The binder covered a patch of helix ends and loops on a DUF3800 domain-containing protein from Actinomycetes. One side of the patch was a winding, mostly polar stretch that carried an exposed histidine, and the other was a short segment rich in basic residues. The binder was a 63-residue minibinder with three helices. Structures and outcomes were all computed, so every statement about binding is a prediction from a modeled interface.

Target: MAEIYMYADETGNMDLTRTPGASLYFGFGTAVFVGEHGKEIWEGLRLRCDLERRGVNLPRGLHAKDDSHATREEVFDLIGRQVPRLDATFLCKSRAHPSIRERSHWLYKLAWYSHFRELLPLISRSGDTIYVIVATLTTNRRLMDAREALADVCRELAADRDVVLCIWDAQSAWGIQVADYSLWGVQRILEGRQCKWFETHIQPNLASLLTPWGTA

Starting binder: MDEFDHLSDDELFALLVEAEYKYGGRGDVEAIIAKMDPEDRRRYAEIELRLDLRAKGLKYRPR

A model of the two together, with the target as the first chain:
């Protein structure tokens, strides 16, 4: 019986319009550590402290989209040494069925469901405890959608995993920051943009990339 | 020949990091860019665009 820690992050917005602010995808990703990983957490804490000691301003913590290229270099170097299991699911919004366009919260639940339906049977066994640790739940509706998606997956797996949804502060959670950085890099590649660290620091640990609706 | 056309991706990234250090080192990239002189800010943005275009197999075309 294992304890599995799945740190989750989301990327892209729920805007299904074709406005300039709408992202091409809604993405969901996890960084997975099995059992004890206190060394990895401590290393992340030490990195953050060392960056701040050297004068790096991190008002919102480590966040790949906001961080300078120099900071990204150090963070990805550490992630690459920790070798987390990475998995990502991206929904191409331009390919969404018309019925989903009228109910954007379904996009959110579908991303959670698709990701965990595929991943839980691959990384876990009957009797395992699974902590799903996330920080980007901004509404009660999203919290309900995430819980319903996880419950649906567990029902389909004969419900013999103990899945615990944990909502943490991303600024204080290295594992969520690992997911953030990794998902950011995958998103850049899917959007045809350069990511210096994708081939060397993300792709080797990316066990799956699911695009249920294809790519843009 | 443009000054950036012959530079590798690694060389272009090094220029971005150099510019970041010139204006206060590391941190929130938006705040660093806001401190840049107009020419350095333009060069920084151009280098980022060139890297994105190279990832797509496209050429940079100045306006």
């Amino acid at each position: 019986m294992a304890e599995i820690y799945m740190y989750a992050d989301e990327t892209g917005n729920m805007d299904l319009t074709r406005t300039p602010g709408a992202s091409l995808y809604f993405g969901f990703g996890t960084a997975v550590f099995v059992g004890e990983h206190g060394k990895e957490i401590w290393e992340g804490l030490r990195l953050r402290c060392d960056l701040e000691r050297r004068g790096v301003n991190l008002p919102r913590g480590l966040h790949a989209k906001d961080d300078s290229h120099a900071t990204r270099e150090e963070v990805f170097d550490l992630i690459g040494r920790q070798v987390p299991r990475l998995d990502a699911t991206f929904l191409c919004k331009s390919r969404a069925h018309p019925s989903i366009r009228e109910r954007s919260h379904w996009l959110y639940k579908l991303a959670w469901y698709s990701h965990f339906r595929e991943l839980l049977p691959l990384i876990s066994r009957s009797g395992d405890t699974i902590y799903v640790i996330v920080a980007t739940l901004t509404t009660n509706r999203r919290l309900m959608d995430a819980r319903e998606a996880l419950a649906d997956v567990c029902r389909e797996l004969a419900a013999d995993r103990d899945v615990v949804l944990c909502i943490w502060d991303a600024q204080s959670a290295w594992g969520i920051q690992v997911a953030d950085y990794s998902l950011w890099g995958v998103q850049r590649i899917l959007e045809g943009r350069q990511c210096k660290w994708f081939e060397t620091h993300i792709q080797p640990n990316l066990a799956s990339l699911l695009t249920p609706w294809g790519t843009a | 020949m443009d000054e950036f056309d012959h530079l590798s991706d690694d060389e272009l990234f090094a220029l971005l990091v150099e510019a970041e250090y010139k204006y206060g080192g590391r941190g929130d990239v938006e705040a660093i860019i806001a401190k840049m002189d107009p020419e350095d800010r333009r060069r920084y943005a151009e280098i980022e665009l060139r890297l994105d275009l190279r990832a797509k197999g496209l050429k940079y075309r100045p306006r």

Each trial was made on the best design so far, the incumbent, and compared with it. Substitutions always refer to the binder.

Trial 1 was E20Q, in helix 1. The glutamate packed on the target's S68 and H69, and hydrogen bonded to H69 and to the backbone of H69 and A70. It would seem from the prediction that E20Q left affinity far lower. No reliable pose emerged. Glutamine has nearly the same shape, so the charged carboxylate, a strong acceptor for backbone NH groups, probably mattered.

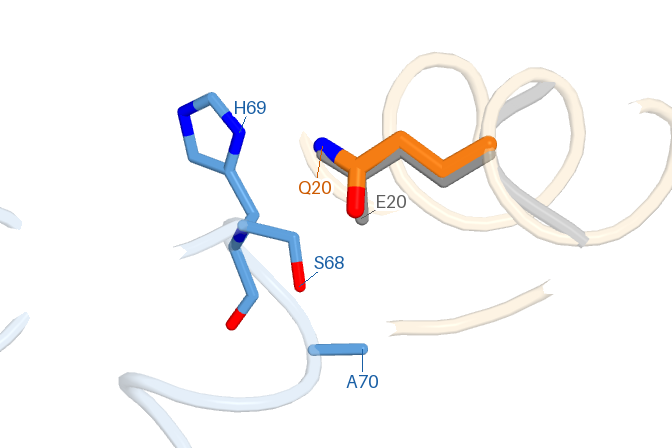
E20Q overlaid on the earlier pose by target S68, H69 and A70, with the old side chain gray, the new one orange and target residues blue. Only one of the repeated predictions is pictured each time, with dashes for its possible hydrogen bonds; the text goes by what most predictions agree on, which may be fewer bonds.

Trial 2 was F13Y+D28R+D52R+A55I. F13 rested on the target's H69, Q194 and K196, and A55 on its R193 and Q194. D28 formed a salt bridge with target R60, and D52 with R188 and R193. This variant was predicted to be a far weaker binder than the incumbent, and it could not be placed with confidence. Two acids facing arginines had become arginines themselves, so repulsion was plausible, though no single substitution could be blamed.

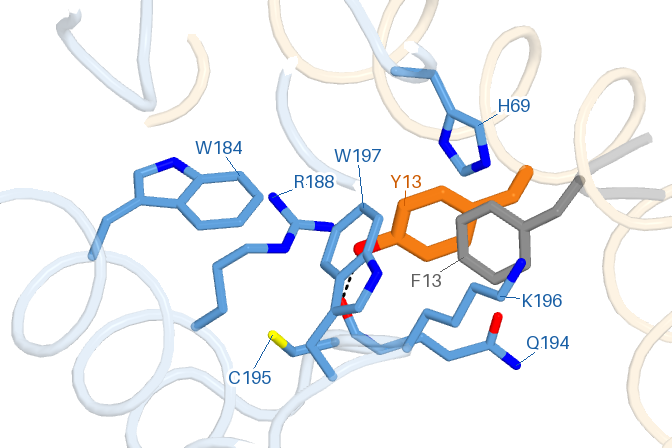
F13Y with target H69, Q194, K196 and nearby residues.

Trial 3 was D52I alone, in helix 3. Besides its salt bridges, the aspartate hydrogen bonded to the backbone of target Q194. The substitution severely compromised predicted affinity and left no dependable pose. Isoleucine can neither balance the arginines' charge nor accept a hydrogen bond, which likely explained the loss.

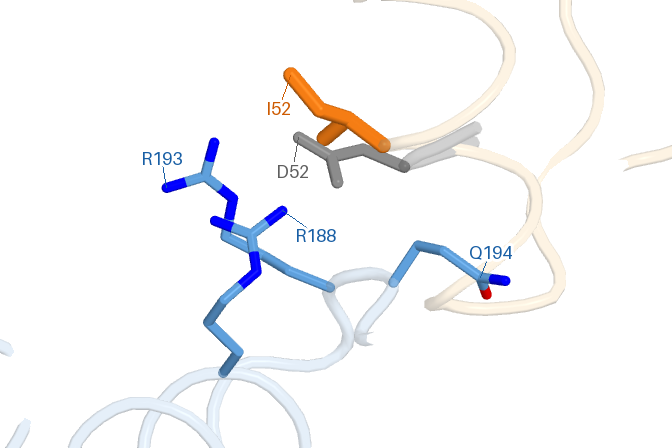
D52I overlaid on the earlier pose by target R188, R193 and Q194.

Trial 4, K56H, replaced a helix 3 lysine that lay against target G192. Against the incumbent, the computed verdict was worse. The pose became uncertain, perhaps because a short, mostly neutral ring was a poor stand-in for a long, positive chain.

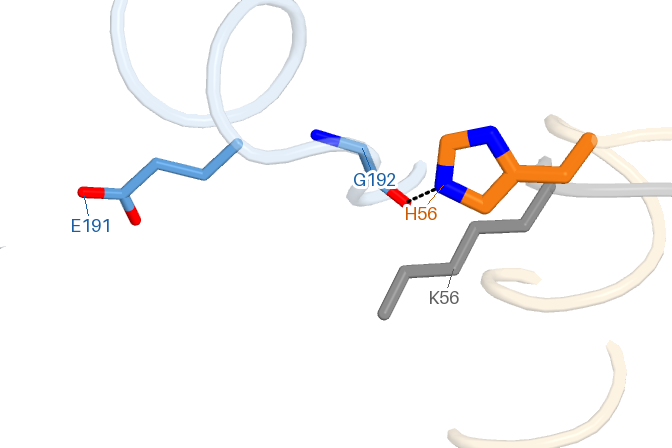
K56H beside target E191 and G192.

Trial 5 was L51I, at a binder leucine that packed on target Q194. This appeared to leave modeled affinity much lower, with no trustworthy pose. One contact hardly explained so large an effect, although isoleucine branches closer to the backbone and may have fitted the helix poorly.

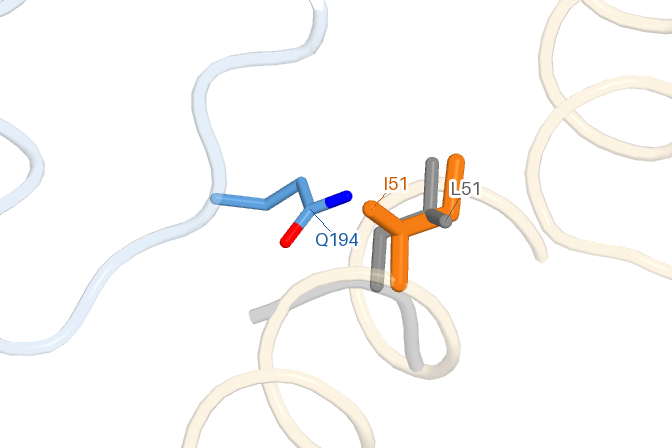
L51I next to target Q194.

Trial 6, D52A, returned to the aspartate paired with target R188 and R193. The variant was expected to bind far more weakly than the incumbent, and its placement was unresolved. Alanine is small and suits helices, so missing polar contacts were a likelier cause than crowding.

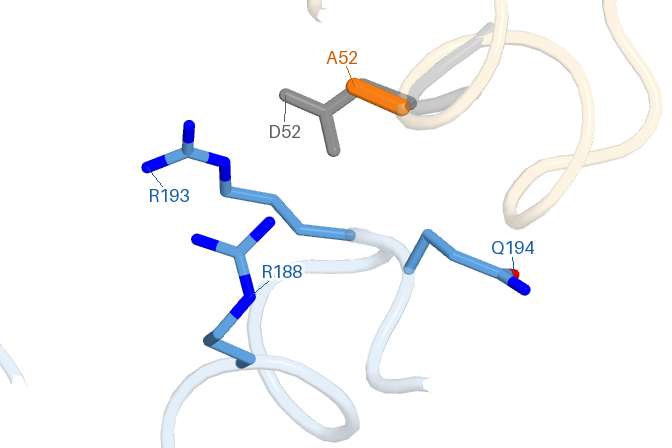
D52A overlaid on the earlier pose by target R188, R193 and Q194.

Trial 7, E20G, removed the side chain that hydrogen bonded to target H69 and A70. The change sharply cut predicted affinity, and no convincing complex formed. Glycine may have loosened the helix, but together with E20Q the result pointed to a need for the carboxylate.

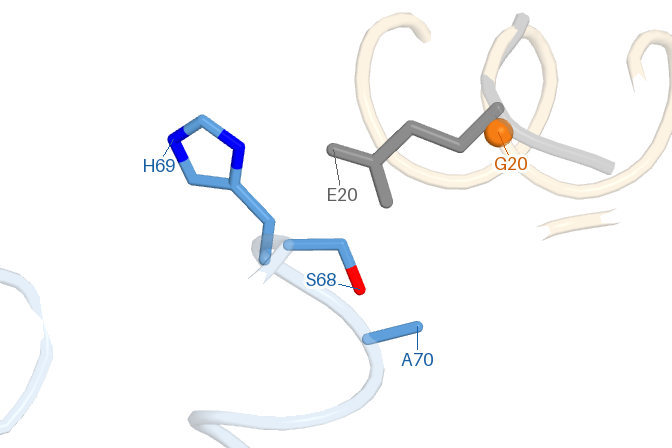
E20G overlaid on the earlier pose by target S68, H69 and A70.

Trial 8 was R26Q, in the loop after helix 1. The arginine packed on the target's V56 and A70 and formed a salt bridge with E74, but also sat near the positive R54. In the computed comparison, R26Q came out far better and became the incumbent. Glutamine kept the packing and hydrogen bonded to target R54, T71 and E74. A neutral amide both donates and accepts, so it probably satisfied this mixed-charge site without the repulsion.

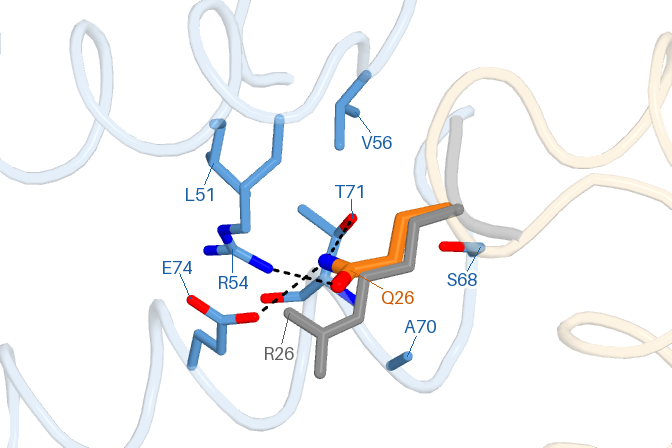
R26Q among target R54, V56, A70, T71, E74 and their neighbors.

Trial 9 was F13D+Q26M+D52E+K56Y. F13 touched target H69 and K196, Q26 made its new hydrogen bonds, D52 held the arginine pair and K56 met G192. The combination seemed to leave predicted affinity far lower. D13 hydrogen bonded to target H69, but M26 offered only packing and E52 merely grazed R193. Y56 reached the target's A22 and L24, while the binder's L16, Y44 and L51 lost contacts. The binder had apparently shifted, and the causes could not be separated.

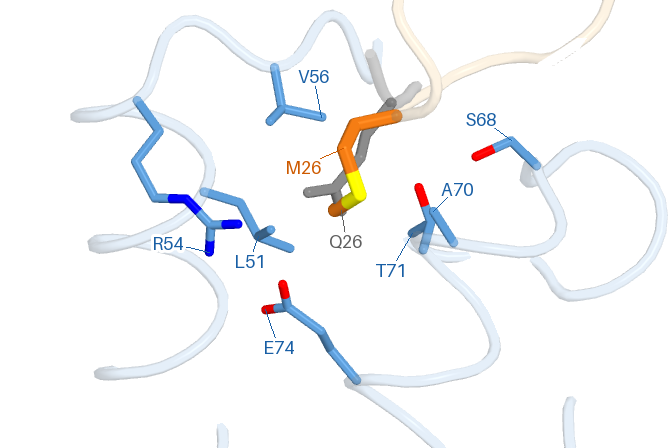
Q26M among target R54, V56, A70, T71, E74 and their neighbors.

Trial 10, K56R, again changed the lysine on target G192. The variant was about level with the incumbent in predicted binding and was not kept. Arginine made the same contact, as might be expected of another long, positive side chain.

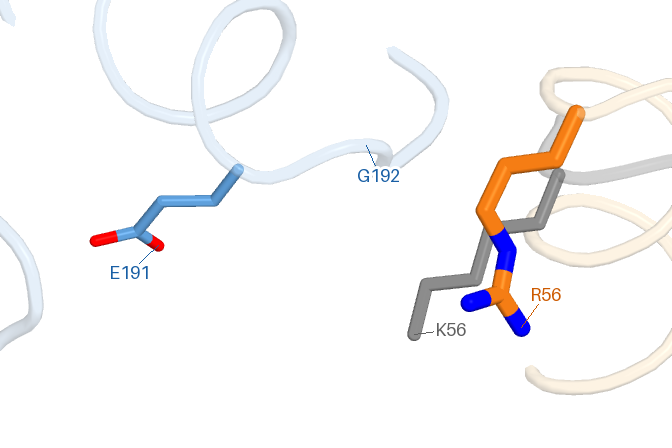
K56R beside target E191 and G192.

Trial 11 was V29A, at the start of helix 2. The valine packed on target D67 and S68, and its backbone hydrogen bonded to that of D66. The substitution boosted modeled affinity and was carried forward. Alanine kept the backbone bond and the S68 contact but no longer touched D67. Target H69 also traded hydrogen bonds with the binder's E20 and Y44 for one with E48. The smaller side chain may have let the binder settle more comfortably against this polar loop.

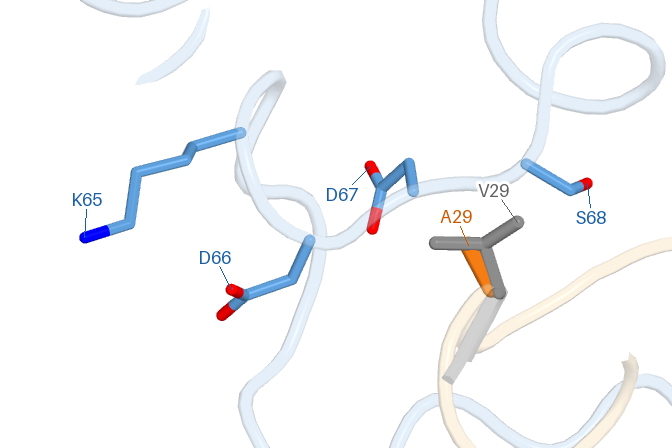
V29A against target K65, D66, D67 and S68.

Trial 12 was D52G, at the aspartate bridging target R188 and R193. Compared with the incumbent, the prediction was far worse. Glycine made no lasting contact with the target. As with isoleucine and alanine, the lost carboxylate was the simplest explanation.

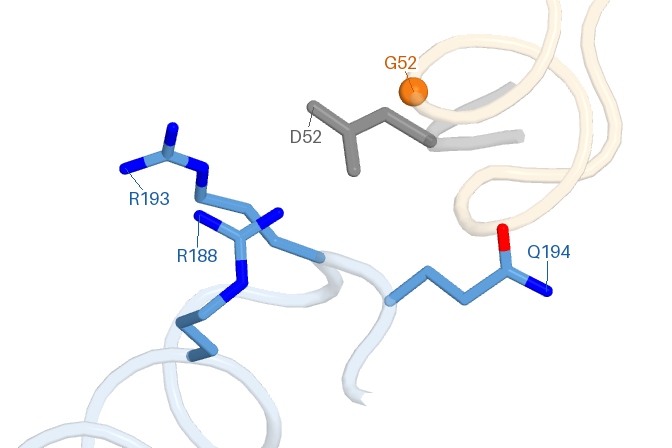
D52G near target R188, R193 and Q194.

Trial 13 was V17I+Y21F+D28E+A29P. V17 brushed target H69 and A70, and Y21 rested on A70. D28 contacted target N57, P59 and R60, while A29 made the backbone bond to D66. Together, the substitutions appeared to lower computed affinity greatly, and no credible pose remained. Proline has no backbone NH to donate, which made A29P a suspect, but it was not tested alone.

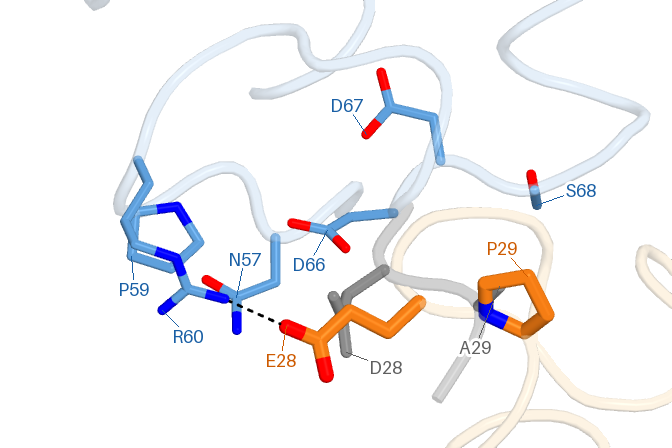
D28E and A29P with target N57, P59, R60, D66, D67 and S68.

Trial 14, K56F, put an aromatic ring where lysine touched target G192. This variant was modeled as a weaker binder than the incumbent. Phenylalanine still packed on G192, while the binder's distant Q26 lost its hydrogen bond to target R54. Like K56H, it suggested a preference for a flexible, positive side chain, though the local contacts did not show why.

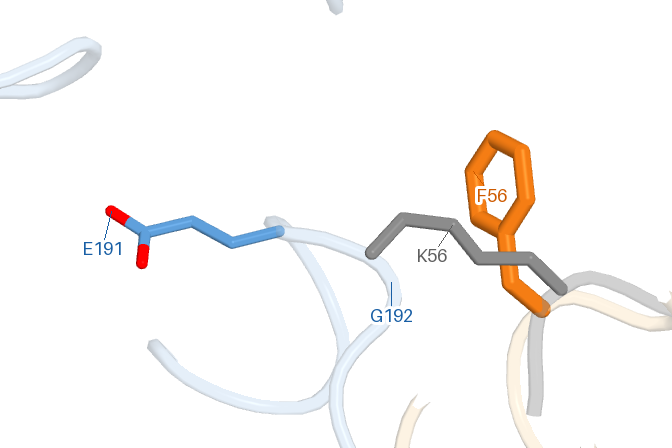
K56F beside target E191 and G192.

Trial 15 was D9N+F13Y+D28Y+K56R. D9 had no stable target contact, F13 lay on target Q194 and K196, and K56 on G192. D28 had a salt bridge to target R60, packing on P59 and a backbone bond to N57. The set raised predicted affinity and became the incumbent.

Y28 gave up the salt bridge and the N57 bond, but spread across target L58, P59, R60 and D66 and hydrogen bonded to the backbone of R60 and G61. Y13 and R56 added hydrogen bonds to the backbone of target K196 and G192, respectively, while N9 only skimmed Q194. Tyrosine's broad ring and polar tip plausibly suited these exposed loops. No substitution could claim the gain, though K56R alone had earlier made little difference.

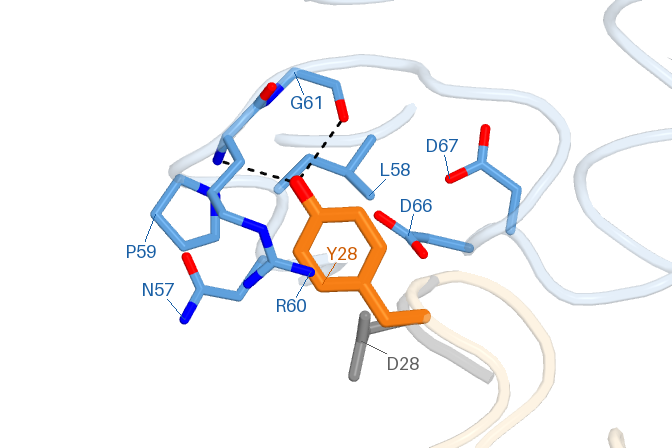
D28Y with target N57, L58, P59, R60, G61, D66 and D67.

Trial 16 was G27K. The backbone of this loop glycine hydrogen bonded to target S68 and T71. By the computed comparison, G27K was far worse, and its pose was indeterminate. The loop probably needed glycine's flexibility, or had no room for a side chain.

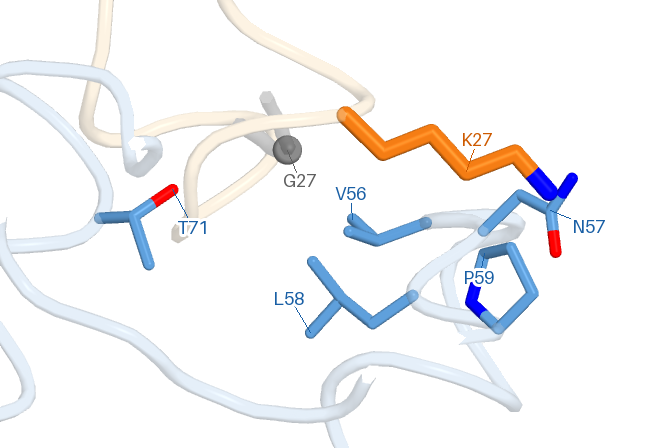
G27K overlaid on the earlier pose by target V56, N57, L58, P59 and T71.

The best design overall came from trial 15 and carried D9N+F13Y+R26Q+D28Y+V29A+K56R. It had a confidently modeled interface and was predicted to bind far better than the start.

Final binder: MDEFDHLSNDELYALLVEAEYKYGGQGYAEAIIAKMDPEDRRRYAEIELRLDLRARGLKYRPR

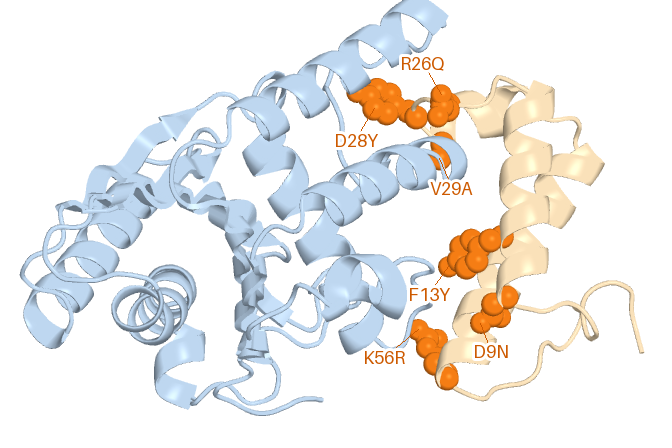
The final complex, with the target pale blue, the binder pale orange and side chains that differ from the start as orange spheres.

The predictions favored two acidic anchors on the binder: E20 against the backbone of target H69 and A70, and D52 between target R188 and R193. In the binder's loop region, they favored a neutral amide at 26 for the target's R54 and E74, glycine at 27, and a small alanine at 29 with its backbone free to bond to target D66. Leucine at 51 and a long, positive residue at 56 suited the target's G192 to Q194 segment. Tyrosines at 13 and 28 reached target backbone, though they were supported only as part of a group.

The changes to avoid, by these predictions, were neutralizing either anchor, placing positive charge beside target R54, putting lysine at 27 or isoleucine at 51, and using a ring at 56.